Target, a PqqD family protein from Jiangellaceae: MAPVSRSAPAPAAAVREMDIDGEVTLFHEPTHTALVLNETAGDVWRLVDGERTVDEIVRLLASSYGASDDDVRAGVEAALDELVAHHVVDRPPSG

Starting minibinder, 92 residues: SEQEELLRRTEKLYEAVEYIVEVLKLNDDKTAKKLKKEFEKLIKILEKIYKEVEKDPKIKKEILELFDQTVKDIRKVVRNVLKYFAKREGLQ

Folding the sequences together gives this model.
């Protein structure tokens, strides 16, 4: 049985993306929660689409950065945790 | 062109700030009102920048400096909005 890493995180409903001259902020309208994205969180956000699994996101970013999946995974998971905590990404809880 | 790009950047900033002000209008406590006033001042500066850049394809150094400072000021107030909402929602 596959762990949580095979689930596909999805953008939450009612999220507004605000670009302040290259600095992206996400705002979740129902909860009034906002988050300024650093480069890694921005890269993760652009790949979250409800179809890509976390493993696929890690692999794509590792390839783009010229790094191993292991080097990148902790940063991707931390970025996803923050996006979920600010209500801009939905991630099904593991059973 | 530099003129067209700066106008576009100014328009995008204006739209983002106007959205944030609309969100803040749903709140009428002292902090939200102060943040709204700060953004309203920045909107007026963006309007001035837009008009000055629109008038003259040769963008004055003073206008570029004002634009850069205004972006910095907007980012600072946005971070204060984040802190305001985080306290209300229990996030840090």
């Amino acid at each position: 049985m596959a762990p949580v890493s095979r689930s596909a995180p999805a953008p939450a409903a009612a999220v507004r993306e605000m670009d302040i001259d290259g600095e992206v902020t996400l705002f979740h309208e129902p909860t009034h929660t906002a988050l300024v994205l650093n480069e890694t969180a921005g890269d993760v956000w652009r790949l979250v689409d409800g179809e890509r699994t976390v493993d696929e996101i890690v692999r794509l970013l590792a390839s783009s950065y010229g790094a191993s999946d292991d080097d990148v995974r902790a940063g991707v998971e931390a970025a996803l945790d923050e996006l979920v905590a600010h209500h801009v990404v939905d991630r099904p809880p593991s059973g | 062109s530099e003129q067209e790009e700066l106008l576009r950047r100014t328009e995008k900033l204006y739209e983002a700030v106007e959205y944030i002000v609309e969100v803040l209008k749903l709140n009428d406590d002292k902090t939200a009102k102060k943040l709204k006033k700060e953004f309203e001042k920045l909107i007026k500066i963006l309007e001035k920048i837009y008009k000055e850049v629109e008038k003259d394809p040769k963008i004055k150094k003073e206008i570029l400096e004002l634009f850069d400072q205004t972006v910095k000021d907007i980012r600072k107030v946005v971070r204060n909005v984040l802190k305001y909402f985080a306290k209300r929602e229990g996030l840090q």

The site lies mainly on the target's strands, where Met18, Ile20, Phe27 and Ala34 offer a hydrophobic surface, accompanied by acidic Asp21, Glu23 and Glu29 and polar Thr31 and His32. The binder meets it with helices 1 and 3. All structures and binding outcomes here are computed predictions, not measurements. Each design is made from, and compared with, the best one so far, called the current lead.

## Design 1

The mutation p.Glu89Asn ranks higher than the starting binder and gives the new current lead. On helix 3, Glu89 merely rests against target Thr31, whereas Asn89 hydrogen-bonds to the backbone of target Thr31 and His32. The shorter amide, which can donate hydrogen bonds, appears better matched to this backbone.

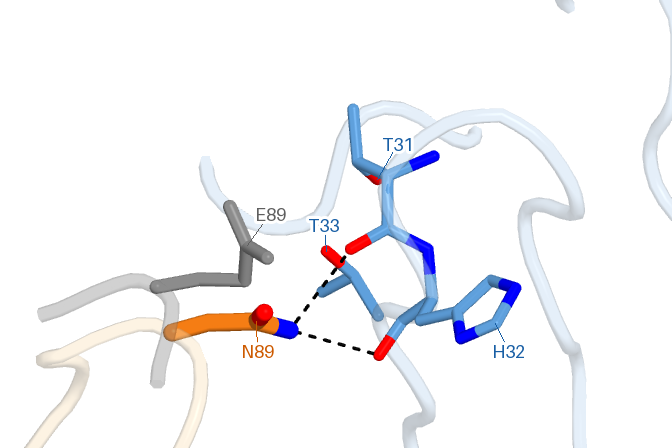
Binder p.Glu89Asn beside target Thr31, His32 and Thr33, with the old side chain gray, the new one orange and target residues blue. The close-ups each come from a single predicted structure, whose polar contacts are dashed; only those that persist from model to model count as bonds in the text.

## Design 2

With p.Leu26Glu + p.Phe85Leu, predicted affinity falls. Binder position 26 only grazes target His32 either way. Phe85 lies against target Phe27 and His32, but the smaller leucine keeps only Phe27. Among other shifts, binder Lys12 loses its salt bridge to target Asp19. Either mutation could be responsible.

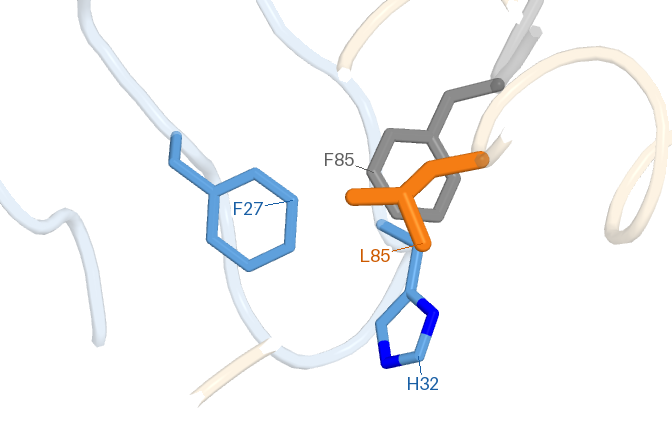
Binder p.Phe85Leu with target Phe27 and His32.

## Design 3

The p.Arg75Glu design ranks far lower. Arg75 hydrogen-bonds to the backbone of target Ile20 and Asp21 and forms a salt bridge with target Glu23, while the variant cannot be placed reliably. A carboxylate is probably repelled by this acidic patch.

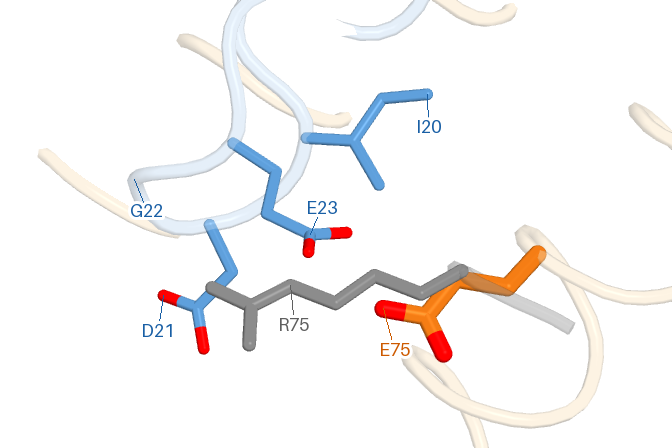
Binder p.Arg75Glu with target Ile20 through Glu23.

## Design 4

Predicted affinity falls sharply with p.Arg9Phe + p.Leu13Asn. In the current lead, Arg9 pairs with target Asp21 and Leu13 contacts target Ile20. The variant has no dependable binding mode, plausibly because helix 1 gives up both a complementary charge and a hydrophobic contact.

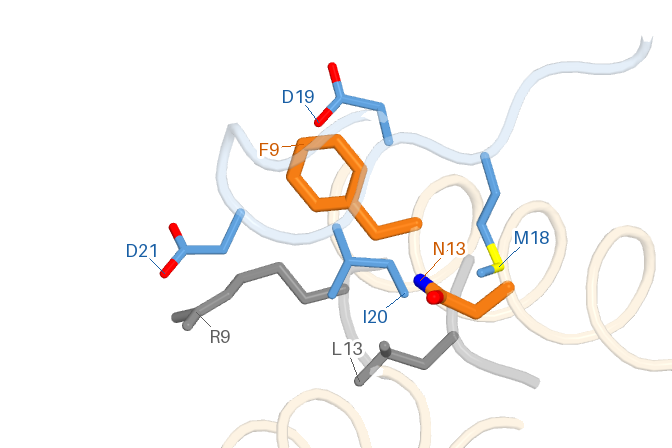
Binder p.Arg9Phe + p.Leu13Asn with target Met18 through Asp21.

## Design 5

The pair p.Leu13Asn + p.Phe85Met ranks far lower. Asn13 trades leucine's contact with target Ile20 for a backbone hydrogen bond to target Asp21, and Met85 keeps target Phe27 but loses His32. Binder Asn89 also loses its bond to target Thr31. The new polar contact apparently cannot offset these losses.

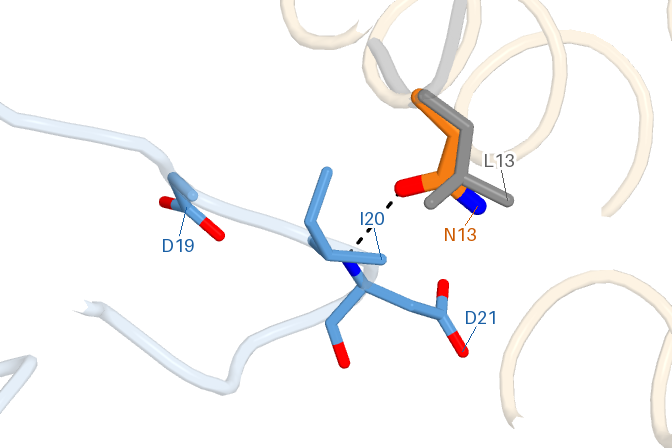
Binder p.Leu13Asn with target Asp19, Ile20 and Asp21, the old binder superimposed on the new pose.

## Design 6

With p.Phe67Asp, predicted affinity falls steeply. The Phe67 ring lies against target Asp21, and no credible complex emerges for the variant. Aspartate would remove that packing and bring like charges together, a likely reason for the decline.

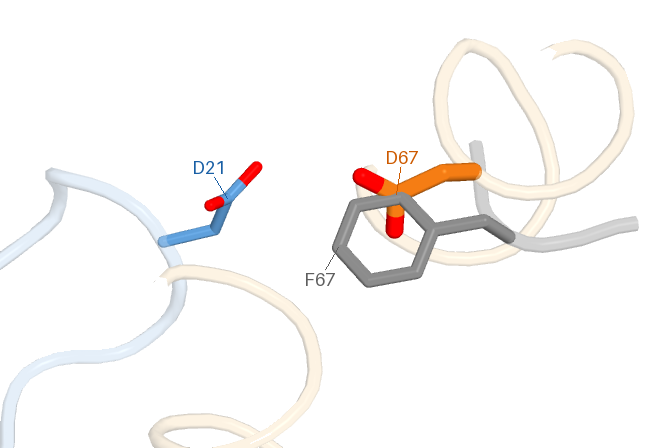
Binder p.Phe67Asp with target Asp21, the variant overlaid on the earlier design's pose.

## Design 7

Combining p.Phe67Trp + p.Leu82Pro gives a far lower rank. Trp67 preserves the contact with target Asp21. Leu82 reaches target Ala34, Leu35 and Val36, but Pro82 touches only Ala34, and binder Asn89 loses its bonds to the target backbone. Proline may distort this end of helix 3.

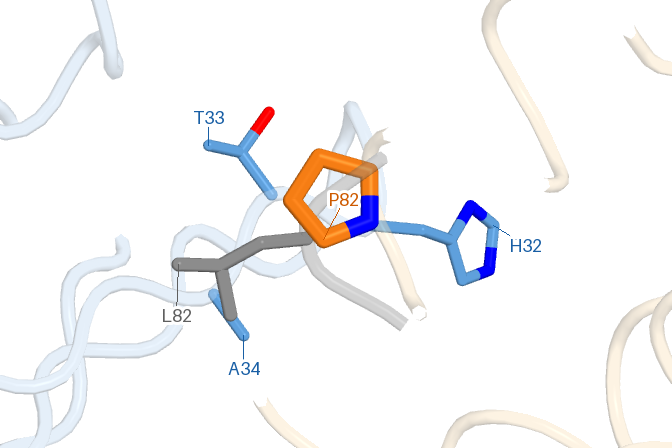
Binder p.Leu82Pro with target His32, Thr33 and Ala34, the old binder superimposed on the new pose.

## Design 8

The design carrying p.Ala16Met + p.Ile74Arg ranks far lower. In the current lead, Ala16 skims target Met18, Asp19 and Ile20, and Ile74 sits against target Ile20. The variant's placement is uncertain. Crowding at position 16 or a charge on the hydrophobic surface could each be the cause.

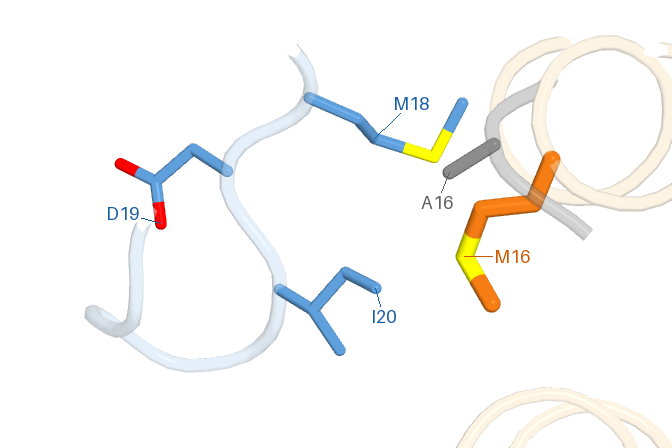
Binder p.Ala16Met with target Met18, Asp19 and Ile20.

## Design 9

For p.Ala16Ile + p.Phe85Gln, the fall in predicted affinity is large. No reliable complex is obtained. Branched isoleucine may fit poorly where alanine approaches target Met18, and polar glutamine seems a poor substitute for the ring that covers target Phe27 and His32.

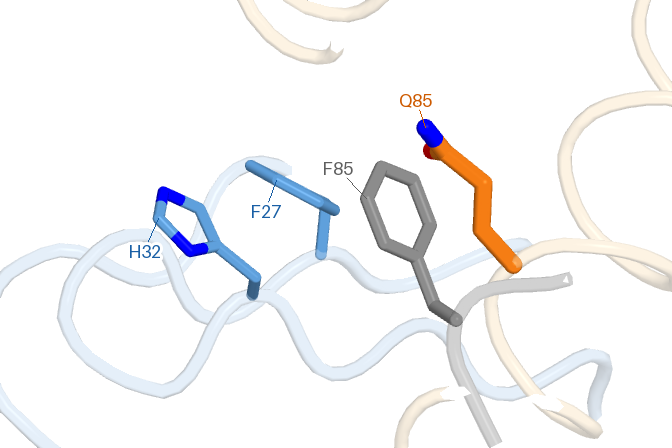
Binder p.Phe85Gln with target Phe27 and His32.

## Design 10

With p.Ala16Phe + p.Leu26Tyr, the binder ranks far lower. Phe16 gains packing against target Met18 and Ile20, while Tyr26 makes no lasting contact. Binder Lys12, Phe85 and Asn89 lose interactions with target Asp19, Phe27 and His32, respectively. Bulk at position 16 may displace the binder, although it is never tested alone.

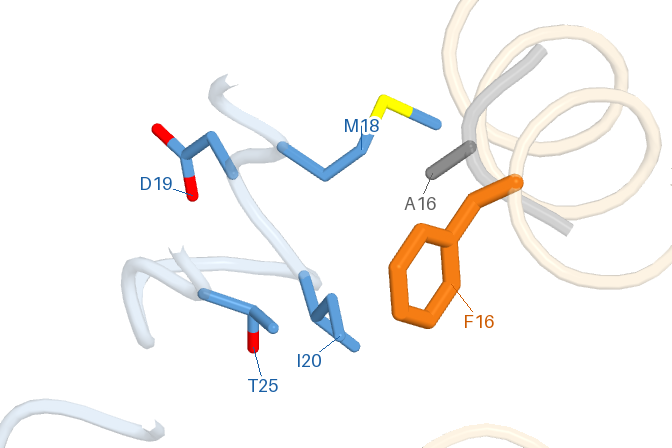
Binder p.Ala16Phe with target Met18, Asp19, Ile20 and Thr25.

## Design 11

Predicted affinity falls greatly with p.Tyr19Trp + p.Arg75Asn. Tyr19 spans target Arg16, Met18 and Phe27 and hydrogen-bonds to target Glu29, whereas the variant finds no well-defined position. Tryptophan lacks the hydroxyl, and asparagine lacks arginine's charge and reach toward target Glu23, so both may contribute.

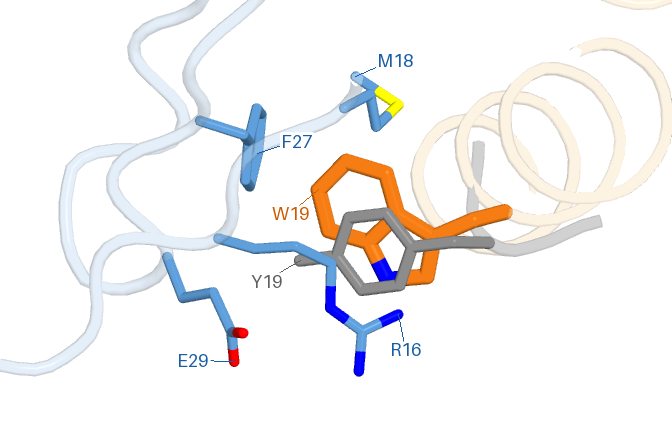
Binder p.Tyr19Trp with target Arg16, Met18, Phe27 and Glu29.

## Design 12

The pair p.Val81Trp + p.Phe85Leu ranks far higher and becomes the current lead. Val81 has no persistent contact, but Trp81 reaches target Met18, Phe27 and Ala34. Leu85 retains phenylalanine's contacts with target Phe27 and His32.

The indole probably fills vacant space over the hydrophobic surface, and the smaller residue one helical turn away may make room for it. Leu85 also occurs in the lower-ranking Design 2, so its value may depend on context, and neither mutation can take sole credit.

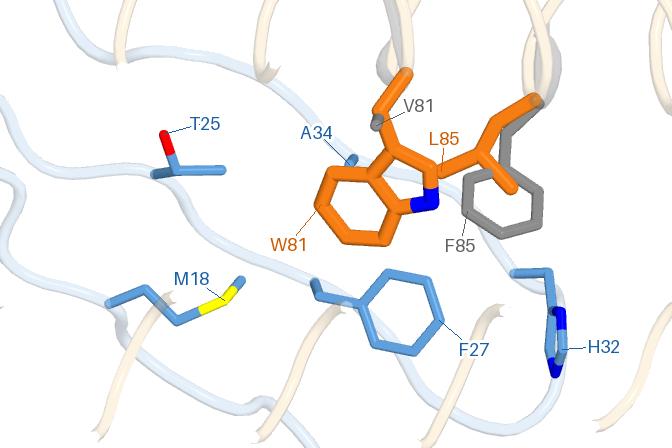
Binder p.Val81Trp + p.Phe85Leu with target Met18, Thr25, Phe27, His32 and Ala34.

## Design 13

Introducing p.Val21Lys + p.Leu85Phe makes predicted affinity fall sharply. Binder position 21 has no stable target contact in either form, and Phe85 meets target Phe27 and His32 just as leucine does. The contacts do not explain the result; crowding beside binder Trp81 or an effect of lysine on the fold is conceivable.

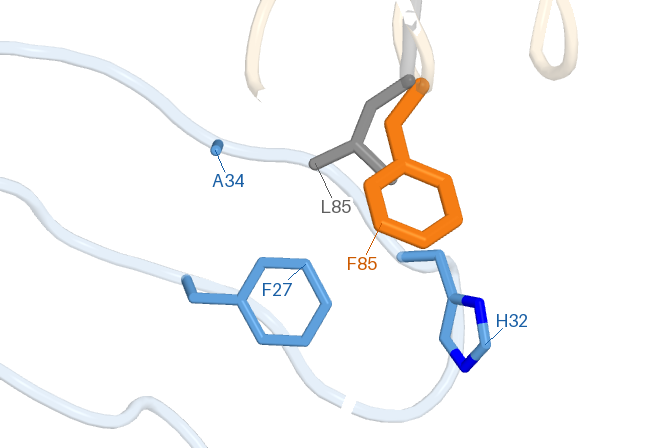
Binder p.Leu85Phe with target Phe27, His32 and Ala34.

## Design 14

The p.Tyr19Met + p.Ile20Thr design ranks far lower. Binder Tyr19 and Ile20 both cover target Met18 in the current lead, and the variant has no trustworthy placement. Methionine cannot reproduce tyrosine's hydrogen bond to target Glu29, and threonine offers less nonpolar surface, either of which could matter.

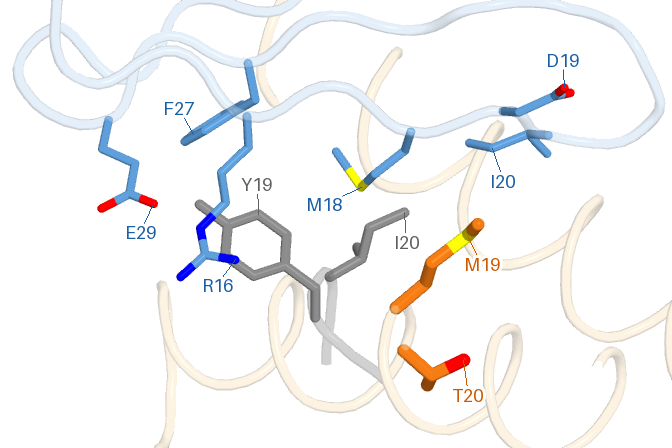
Binder p.Tyr19Met + p.Ile20Thr with target Arg16, Met18, Phe27 and Glu29 among the residues drawn.

## Design 15

A large fall in predicted affinity follows p.Arg9His + p.Arg88Lys. Arg9 forms a salt bridge with target Asp21, whereas Arg88 has no consistent target partner. The variant's binding mode is unresolved, but the shorter, mostly neutral histidine is the likelier cause.

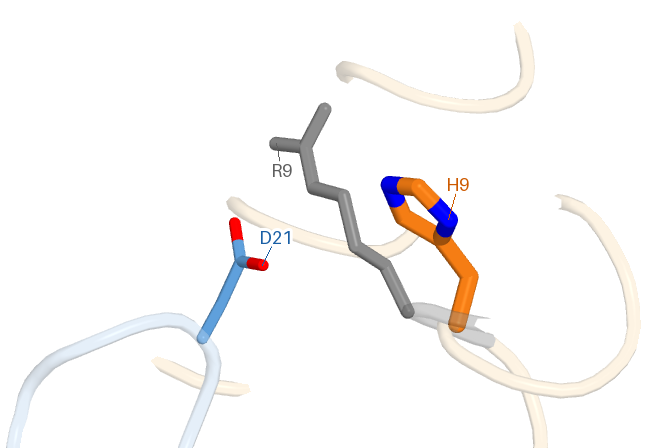
Binder p.Arg9His with target Asp21, the variant overlaid on the earlier design's pose.

## Design 16

With p.Arg9Leu + p.Ile20Val, the design ranks far lower. Leucine cannot form the salt bridge to target Asp21, valine shortens a side chain that contacts target Met18, and no convincing complex results. Every design replacing Arg9 fares badly, which suggests its charge matters, though each carries a second mutation.

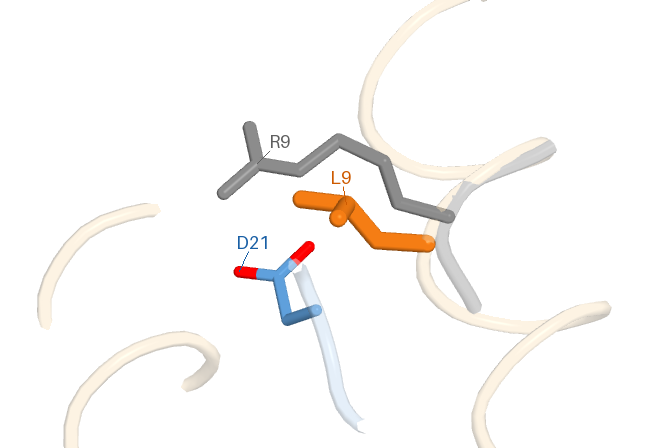
Binder p.Arg9Leu with target Asp21, the variant overlaid on the earlier design's pose.

## Design 17

Predicted affinity is essentially unchanged by p.Lys61Asp + p.Arg75Lys, and the current lead is retained. Binder position 61 does not regularly engage the target. Lys75 still lies against target Ile20 and Glu23, without arginine's backbone hydrogen bonds or salt bridge. Set beside the glutamate and asparagine variants, this suggests that a long, positive side chain matters more than those particular bonds.

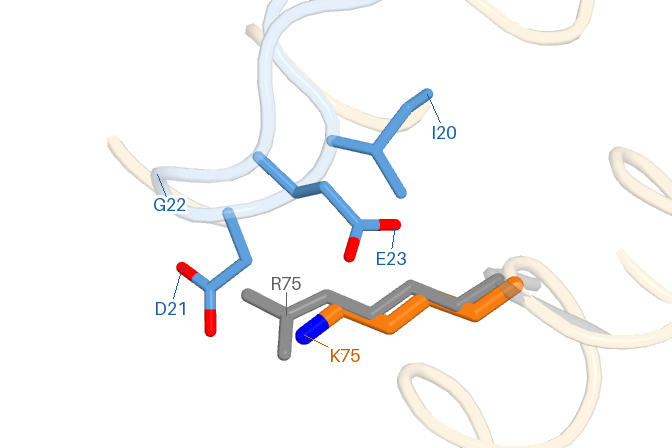
Binder p.Arg75Lys with target Ile20 through Glu23.

## Design 18

Predicted affinity rises with p.Ile63Thr + p.Leu82Val, and both mutations enter the current lead. Binder position 63 has no sustained target contact before or after. Val82 keeps target Ala34 but gives up Leu35 and Val36, while binder Val78 gains contact with target Thr25. A smaller side chain may let helix 3 settle closer, although a contribution from Thr63 cannot be excluded.

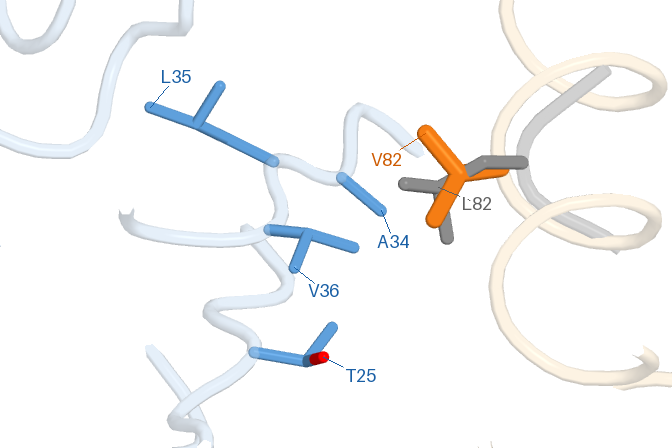
Binder p.Leu82Val with target Thr25, Ala34, Leu35 and Val36.

## Design 19

The combination p.Val82Trp + p.Asn89Gln ranks lower. Trp82 adds a backbone hydrogen bond to target Ala34 and reaches target Leu35 and Val36. Gln89 keeps asparagine's hydrogen bonds to target Thr31, His32 and Thr33 and adds packing against Thr33. These richer contacts leave the decline unexplained, though the larger side chains might introduce strain.

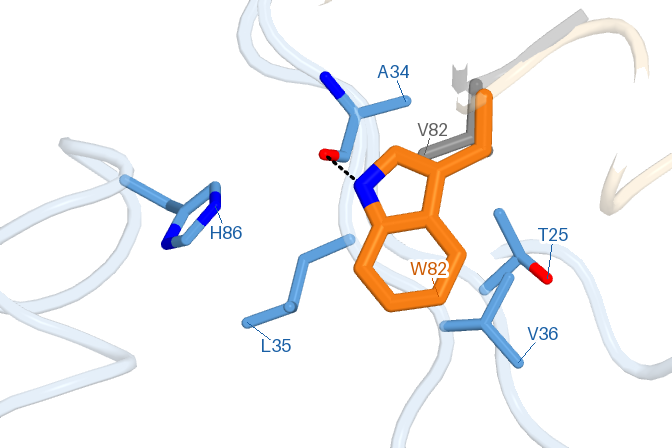
Binder p.Val82Trp with target Thr25, Ala34, Leu35, Val36 and His86.

## The resulting interface

Design 18 is the best overall, ranking far higher than the starting binder with a confidently predicted interface. It carries p.Ile63Thr + p.Val81Trp + p.Leu82Val + p.Phe85Leu + p.Glu89Asn.

Final sequence: SEQEELLRRTEKLYEAVEYIVEVLKLNDDKTAKKLKKEFEKLIKILEKIYKEVEKDPKIKKETLELFDQTVKDIRKVVRNWVKYLAKRNGLQ

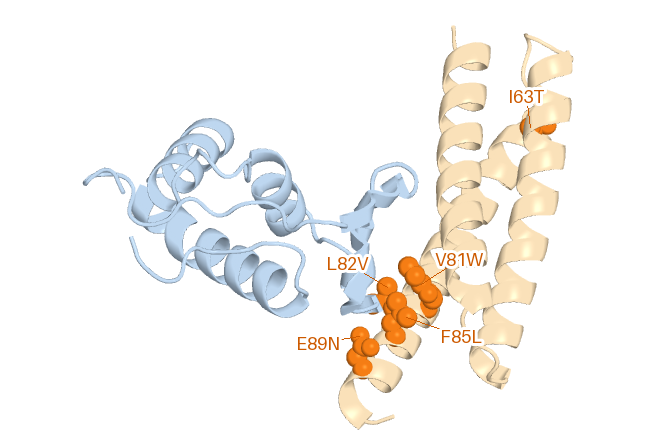
The whole final complex, with the target pale blue, the binder pale orange and side chains that differ from the start as orange spheres.

The predictions favor a binder that covers the target's hydrophobic strand surface. Trp81, paired with Leu85, joins Tyr19, Ile20 and Val23 of the binder over target Met18 and Phe27, while aliphatic binder residues 13 and 74 meet target Ile20. Around target Asp21 and Glu23, the preference is for long, positive side chains at binder positions 9, 75 and 79, with an aromatic ring at 67. Hydrogen bonds complete the interface, from binder Tyr19 to target Glu29 and from a short amide at binder position 89 to target Thr31 through Thr33.

Compact residues appear to suit binder positions 16 and 82, namely alanine and valine. The clearest changes to avoid are acidic residues at 67 and 75. Paired mutations also argue, less directly, against bulk at 16, proline at 82, polar replacements for hydrophobic contacts, and the loss of binder Arg9 or Tyr19.